# Designing a minibinder against a HIT family protein

The surface this binder covers, on a HIT family protein from Actinomycetota, consists of two strand edges, a hydrophobic patch lined by helices, and the surrounding loops. The 66-residue binder lays a strand between those edges and rests its helices against the loops. All structures and binding outcomes here come from computation rather than experiment.

Target sequence: MTEKPGTDRTTCMACRLTSGTEHLPGGAVHRTALWVVEHCVGPLGLGTLVVKPLRHVLHIADLTPPESAELGPLLRRVAAAVTAVTRPEQVYICLWSHAGAVPHEEAVVDVCERMRAELDVSGAWESREAEQEGVREP

Starting binder: DQLMFQFNPIRIPRTEAERKEAVESILIQARGAHEIYGVPPEAFARGVFGHLQPEDQEEVLRRVRQ

Each variant makes substitutions in the binder that is currently the running best, and they are carried forward only where stated.

## The binder strand and its neighbours

The first variant changes asparagine 8 to lysine and glutamine 29 to glutamate. Asn8 pairs with the backbone of target Tyr92 and leans on that residue, while Gln29 touches target Leu44. Binding is expected to increase, and this becomes the running best. Lys8 keeps the backbone pairing, and Glu29 adds a hydrogen bond to the backbone of target Gly45. That bond may anchor the first helix, though neither substitution is tested alone.

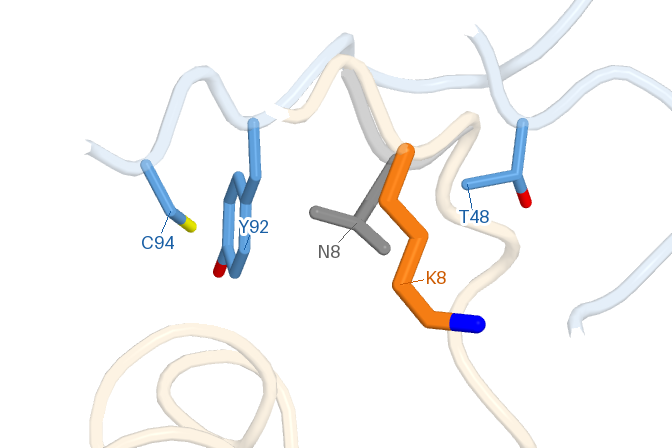
Asparagine 8 to lysine, with the old side chain gray, the new one orange, and target Thr48, Tyr92 and Cys94 blue. The close-ups each come from a single predicted structure, whose polar contacts are dashed; the text follows the consensus of the predictions, so the two can differ.

Next come glutamine 6 to lysine and arginine 11 to glutamate. Gln6 hydrogen-bonds to target Trp96, and Arg11 to the backbone of target Thr86. With these substitutions, recognition is predicted to deteriorate. Both bonds disappear, and Glu11 sits near target Glu89, where like charges probably repel.

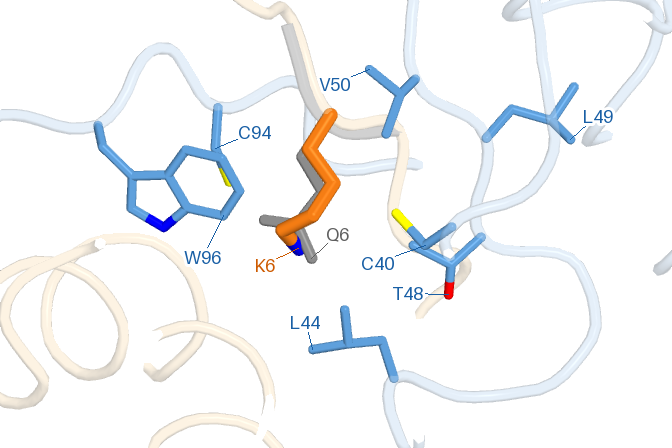
Glutamine 6 to lysine, near target Cys40, Thr48 and Trp96.

Proline 9 to methionine is paired with alanine 43 to threonine. Pro9 nestles among target Gly47, Val82, Thr86 and Pro88, and Ala43 touches target His98 and Ala99. If both are applied, modelled binding goes down. Thr43 gains hydrogen bonds, but Met9 loses target Gly47 and Val82, suggesting that a compact ring fits better there.

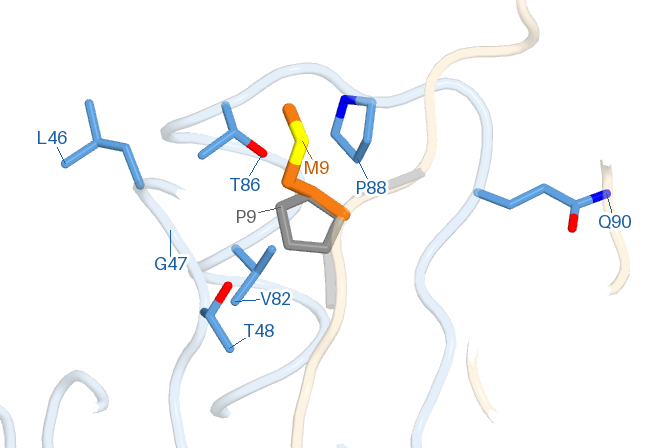
Proline 9 to methionine, near target Val82, Thr86 and Pro88.

Methionine 4 to alanine and isoleucine 10 to threonine come together. Met4 contacts target Ala14, Lys52 and Trp96, and Ile10 lies against target Gln90 and Tyr92. The predicted direction for binding is downward. Of those packing partners, Ala4 keeps only Trp96 and Thr10 only Tyr92. Backbone pairing survives, so reduced side-chain burial is the likely cost.

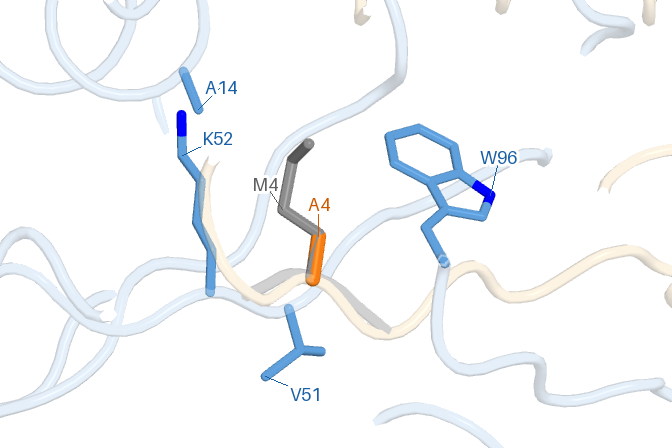
Methionine 4 to alanine, near target Ala14, Lys52 and Trp96.

Glutamine 6 to isoleucine with isoleucine 10 to glutamine replaces side chains resting on target Thr48 and Trp96, and on Gln90 and Tyr92, respectively. This variant shows far poorer computed binding. Ile6 cannot make the side-chain hydrogen bond to Trp96, and Gln10 stops packing against Gln90. Binder Met4 also loses its backbone bond to Trp96, so the strand may loosen at several points.

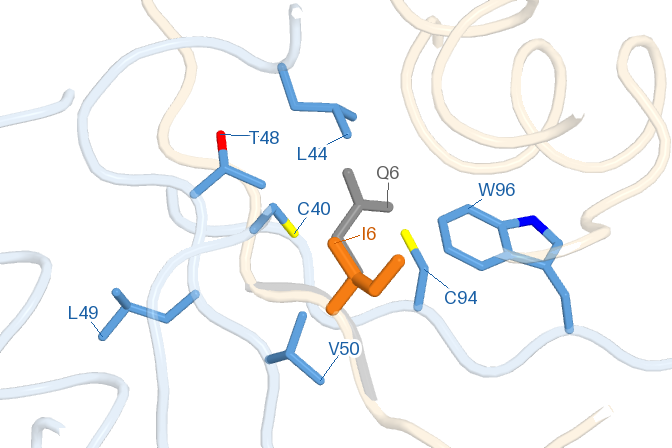
Glutamine 6 to isoleucine, near target Thr48, Cys94 and Trp96.

## The first helix and the hydrophobic patch

The next variant changes isoleucine 28 to valine and tyrosine 37 to phenylalanine. Ile28 touches target Pro43, while Tyr37 lies against target Trp96 and hydrogen-bonds to the backbone of target Val41. Binding is expected to decrease. Val28 still reaches Pro43 and Phe37 remains well packed, which points to the missing hydroxyl and its bond.

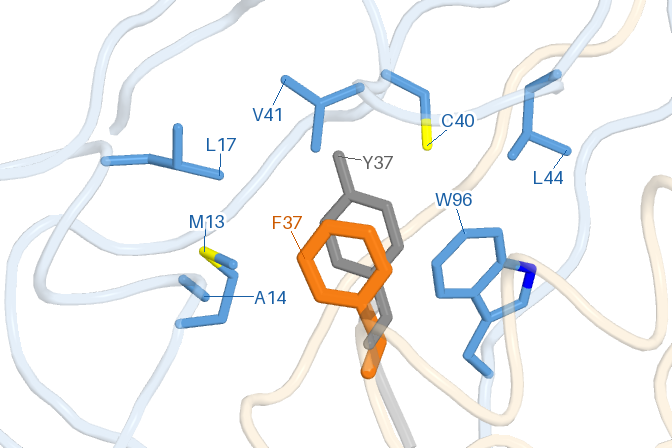
Tyrosine 37 to phenylalanine, near target Met13, Val41 and Trp96.

Leucine 3 to tyrosine is then combined with tyrosine 37 to phenylalanine. Leu3 sits among target Pro53, Val57, Ile60, Leu63 and Leu95. Should both be made, recognition is predicted to deteriorate sharply. The bond to target Val41 is again absent, and Tyr3 trades Pro53 and Leu63 for target Leu58. The steeper fall suggests that the bulky ring adds its own penalty.

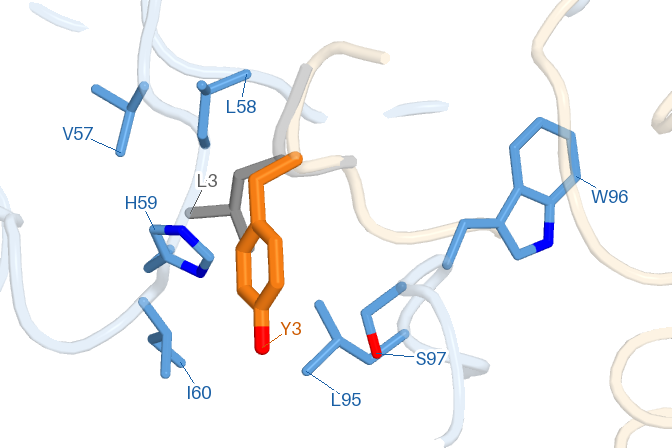
Leucine 3 to tyrosine, near target Val57, Leu58, Ile60 and Leu95.

Phenylalanine 5 to leucine comes with lysine 8 to glutamine. Phe5 contacts target Trp35, Leu71, Leu75, Ile93 and Leu95, and Lys8 pairs with target Tyr92. With both applied, modelled binding goes down. Gln8 keeps the pairing, but Leu5 no longer reaches Trp35 or Leu75 and probably underfills the patch.

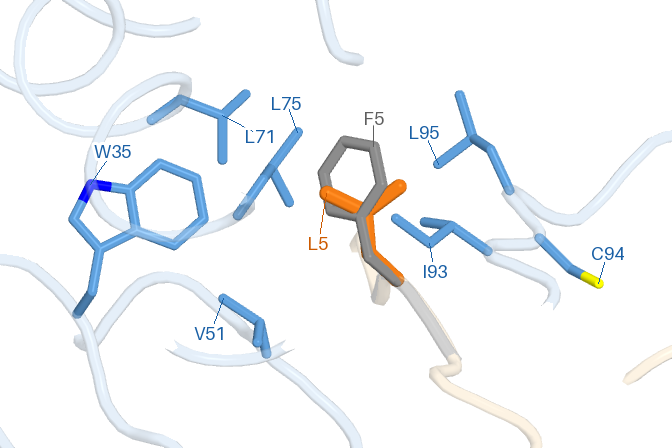
Phenylalanine 5 to leucine, near target Trp35, Leu75 and Ile93.

Isoleucine 28 to valine and glutamate 42 to aspartate alter residues touching target Pro43 and Ala99, respectively. Predicted binding moves in neither direction to speak of, and the running best stays. Val28 holds Pro43, while Asp42 only grazes Ala99. Valine thus seems tolerated, strengthening the case against binder Phe37 earlier.

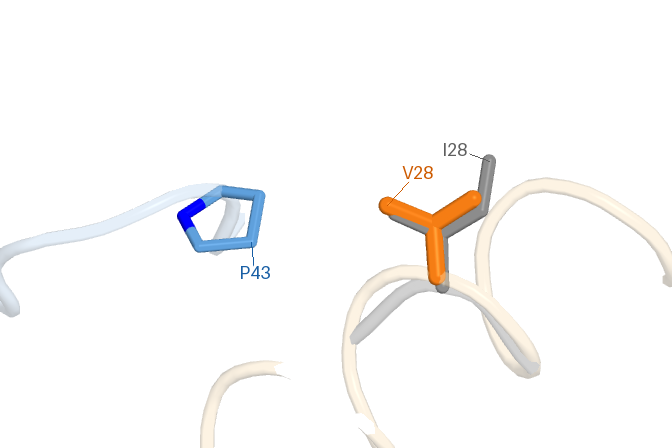
Isoleucine 28 to valine, beside target Pro43.

Isoleucine 28 to serine and glycine 32 to valine both face target Pro43, which Ile28 contacts and Gly32 hardly reaches. The variant shows poorer computed binding. Val32 picks up Pro43, but Ser28 has no stable contact and binder Glu29 loses its bond to target Gly45. Moving the bulk along the helix may disturb its seating.

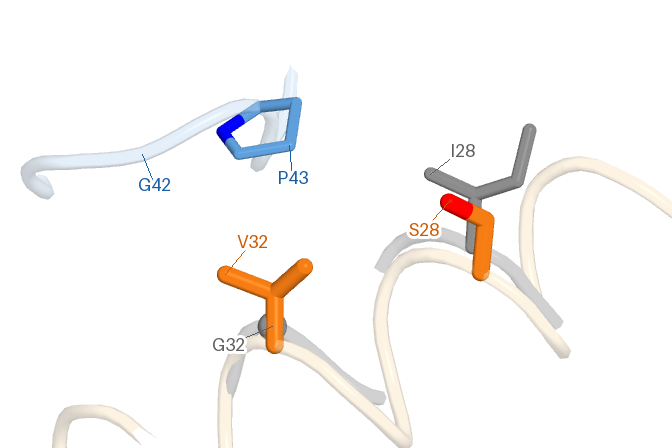
Glycine 32 to valine and isoleucine 28 to serine, beside target Gly42 and Pro43.

## Around the target's Trp96 loop

Aspartate 1 to serine is paired with proline 40 to aspartate. Asp1 only brushes target Leu58, and Pro40 rests on target Ser97 and His98. Binding is expected to increase, and both substitutions join the running best. Ser1 hydrogen-bonds through its backbone to His98, and Asp40 pairs with the Ser97 backbone. Replacing proline frees a backbone NH, which plausibly helps, although either substitution could supply the gain.

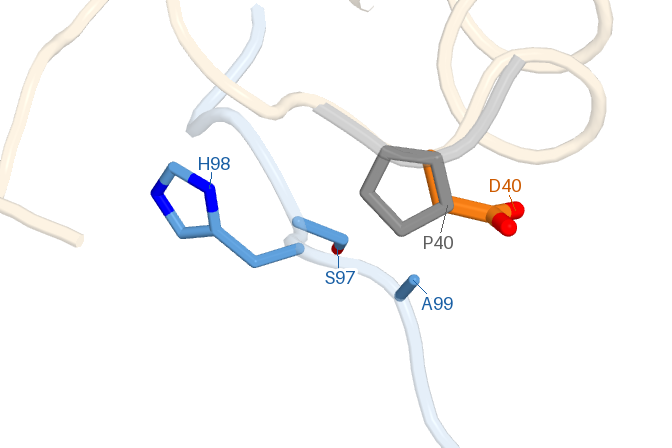
Proline 40 to aspartate, near target Ser97, His98 and Ala99.

Glutamine 6 to proline and aspartate 40 to glutamate replace residues hydrogen-bonded to target Trp96 and Ser97, respectively. Should they be made, predicted recognition deteriorates. Pro6 still touches Trp96 and Glu40 touches target Ala99, but both of those bonds are gone, a likely reason for the decline.

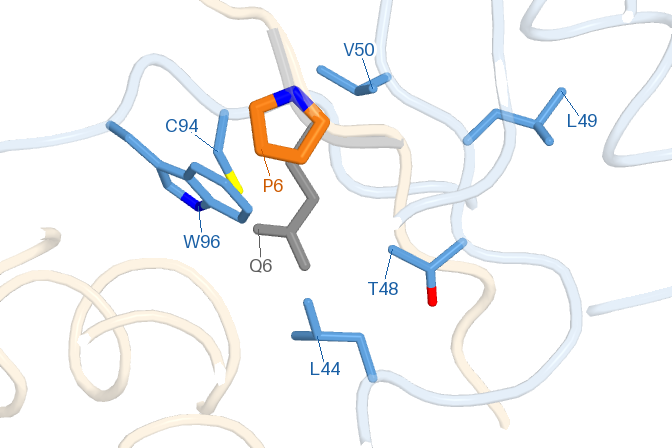
Glutamine 6 to proline, near target Thr48, Cys94 and Trp96.

Next are glutamine 2 to threonine and tyrosine 37 to isoleucine. Gln2 bonds to the backbones of target Pro53 and Arg55, and Tyr37 to that of target Val41. If both are applied, modelled binding goes down steeply. Thr2 bonds to target Val57 instead, and Ile37 has no lasting contact. The shorter, branched side chains apparently cannot span the same gaps.

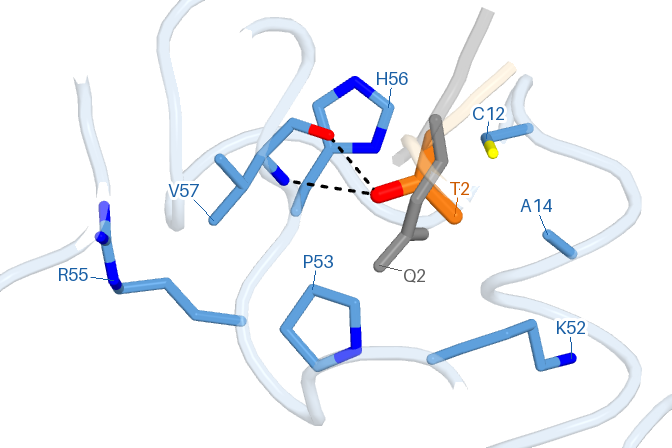
Glutamine 2 to threonine, near target Pro53, Arg55 and Val57.

## The target's Glu89 to Cys94 edge and nearby loops

Lysine 8 to phenylalanine comes with arginine 14 to lysine. Lys8 pairs with the backbone of target Tyr92, and Arg14 forms a salt bridge with target Glu89. The predicted direction is sharply downward. Phe8 gains target Thr48, Cys94 and Trp96, but Lys14 scarcely reaches Glu89. Binder Met4 loses target Ala14, Lys52 and its backbone bond to Trp96, so the new ring may displace existing contacts.

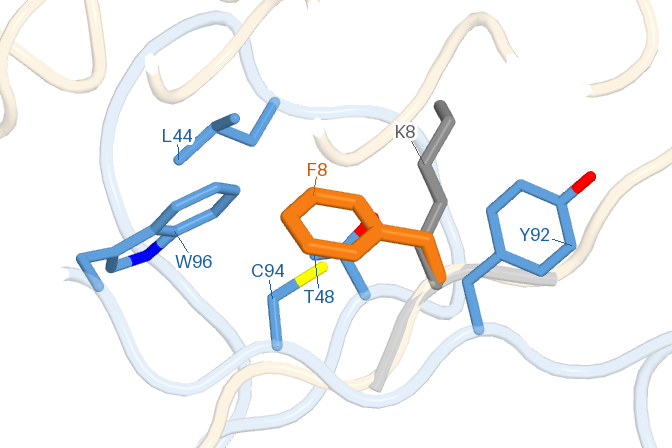
Lysine 8 to phenylalanine, near target Thr48, Cys94 and Trp96.

Lysine 8 to phenylalanine is also tried with valine 48 to isoleucine, where binder Val48 lightly touches target Tyr92 and Cys94. This variant shows poorer computed binding. Ile48 remains peripheral, and the same Phe8 gains and Met4 losses recur, which implicates the shared phenylalanine.

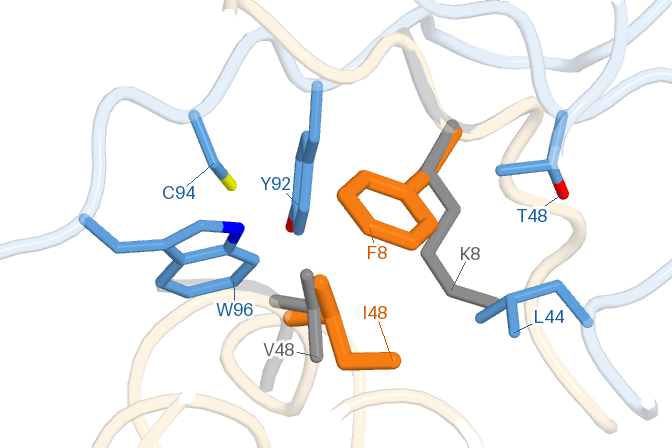
Lysine 8 to phenylalanine and valine 48 to isoleucine, near target Tyr92, Cys94 and Trp96.

Lysine 8 to asparagine restores the starting residue opposite target Tyr92, while phenylalanine 44 to leucine replaces a ring touching target Leu44 and Trp96. Binding is expected to decrease. Asn8 adds a bond to Tyr92, but the new leucine reaches only Trp96, and binder Asp40 loses its bond to target Ser97. The second helix may be less well supported.

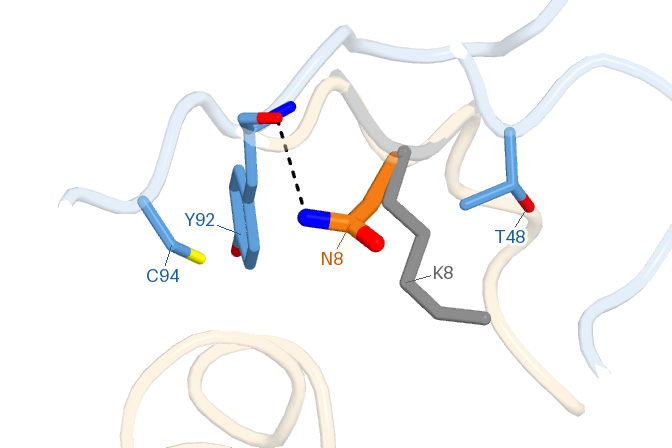
Lysine 8 to asparagine, near target Thr48, Tyr92 and Cys94.

Isoleucine 10 to valine accompanies glycine 38 to glutamate. Ile10 lies against target Gln90 and Tyr92, and the Gly38 backbone bonds to target His98. Recognition is predicted to continue about unaltered, so the running best stays. All these contacts persist, presumably because valine is also branched and hydrophobic, and the bond at binder position 38 needs no side chain.

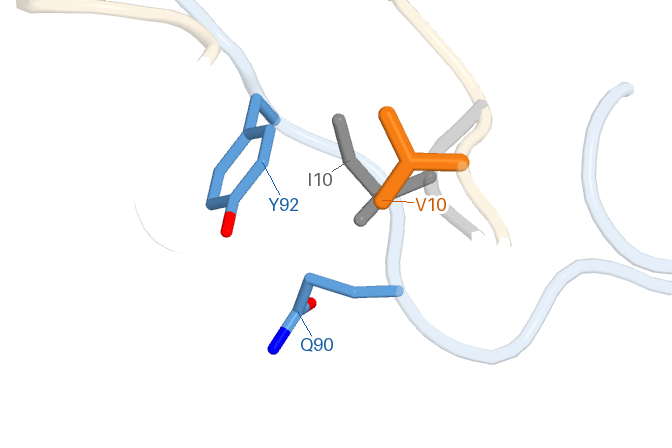
Isoleucine 10 to valine, near target Gln90 and Tyr92.

Proline 9 to serine is combined with tyrosine 37 to alanine. Pro9 touches target Gly47, Val82, Thr86 and Pro88, and Tyr37 touches target Leu17, Val41 and Trp96. With both applied, modelled binding goes far down. Ser9 bonds to Thr86 but loses Gly47 and Val82, and Ala37 holds nothing consistently. The new bond seems a poor exchange for that packing.

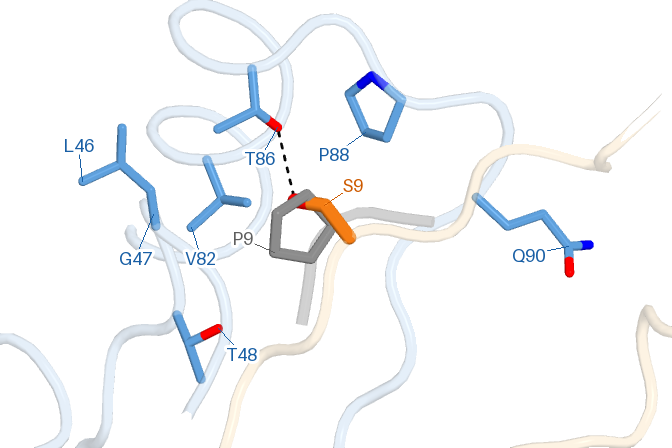
Proline 9 to serine, near target Val82, Thr86 and Pro88.

Arginine 14 to lysine and glutamate 29 to valine change the partners of target Glu89 and Gly45, respectively. The computed direction is strongly downward. Lys14 keeps the salt bridge here, while Val29 touches target Leu44 but cannot bond to Gly45, which may contribute. Binder Asp40 also loses its hold on target Ser97 to Ala99, a change the local contacts do not explain.

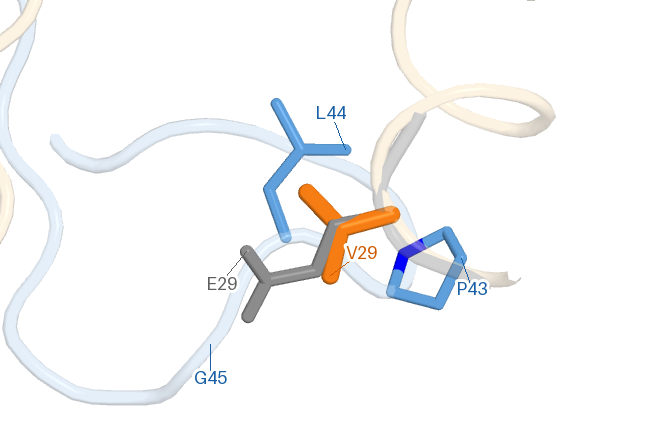
Glutamate 29 to valine, near target Pro43, Leu44 and Gly45.

## The whole interface

The overall best design carries aspartate 1 to serine, asparagine 8 to lysine, glutamine 29 to glutamate and proline 40 to aspartate. Its predicted binding is far better than the starting binder's, and its interface is modelled with confidence.

Final binder: SQLMFQFKPIRIPRTEAERKEAVESILIEARGAHEIYGVDPEAFARGVFGHLQPEDQEEVLRRVRQ

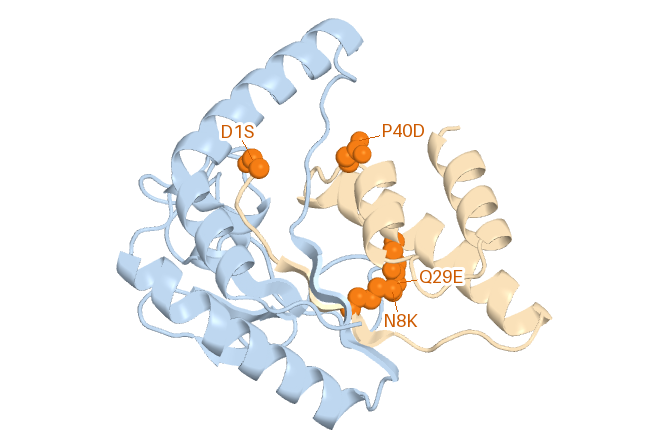
The final complex, with the target pale blue, the binder pale orange and side chains that differ from the start as orange spheres.

The predictions favor a binder strand paired with both target edges, with Leu3, Phe5 and the unvaried Phe7 filling the hydrophobic patch. Along that stretch they favor a long Met4, a compact Pro9 and isoleucine or valine at 10. On the binder's helices, isoleucine or valine suits position 28, and aromatic rings suit 37 and 44.

The favored polar contacts mostly reach the target backbone, from binder Gln2, Glu29, the Tyr37 hydroxyl and the Asp40 backbone. Binder Ser1, Gln6 and Arg14 add links to target His98, Trp96 and Glu89, respectively. Because substitutions come in pairs, these individual preferences are inferences. The predictions argue against shrinking the buried anchors, removing those hydrogen bonds, putting aromatic rings at binder positions 3 or 8, and placing a negative charge beside target Glu89.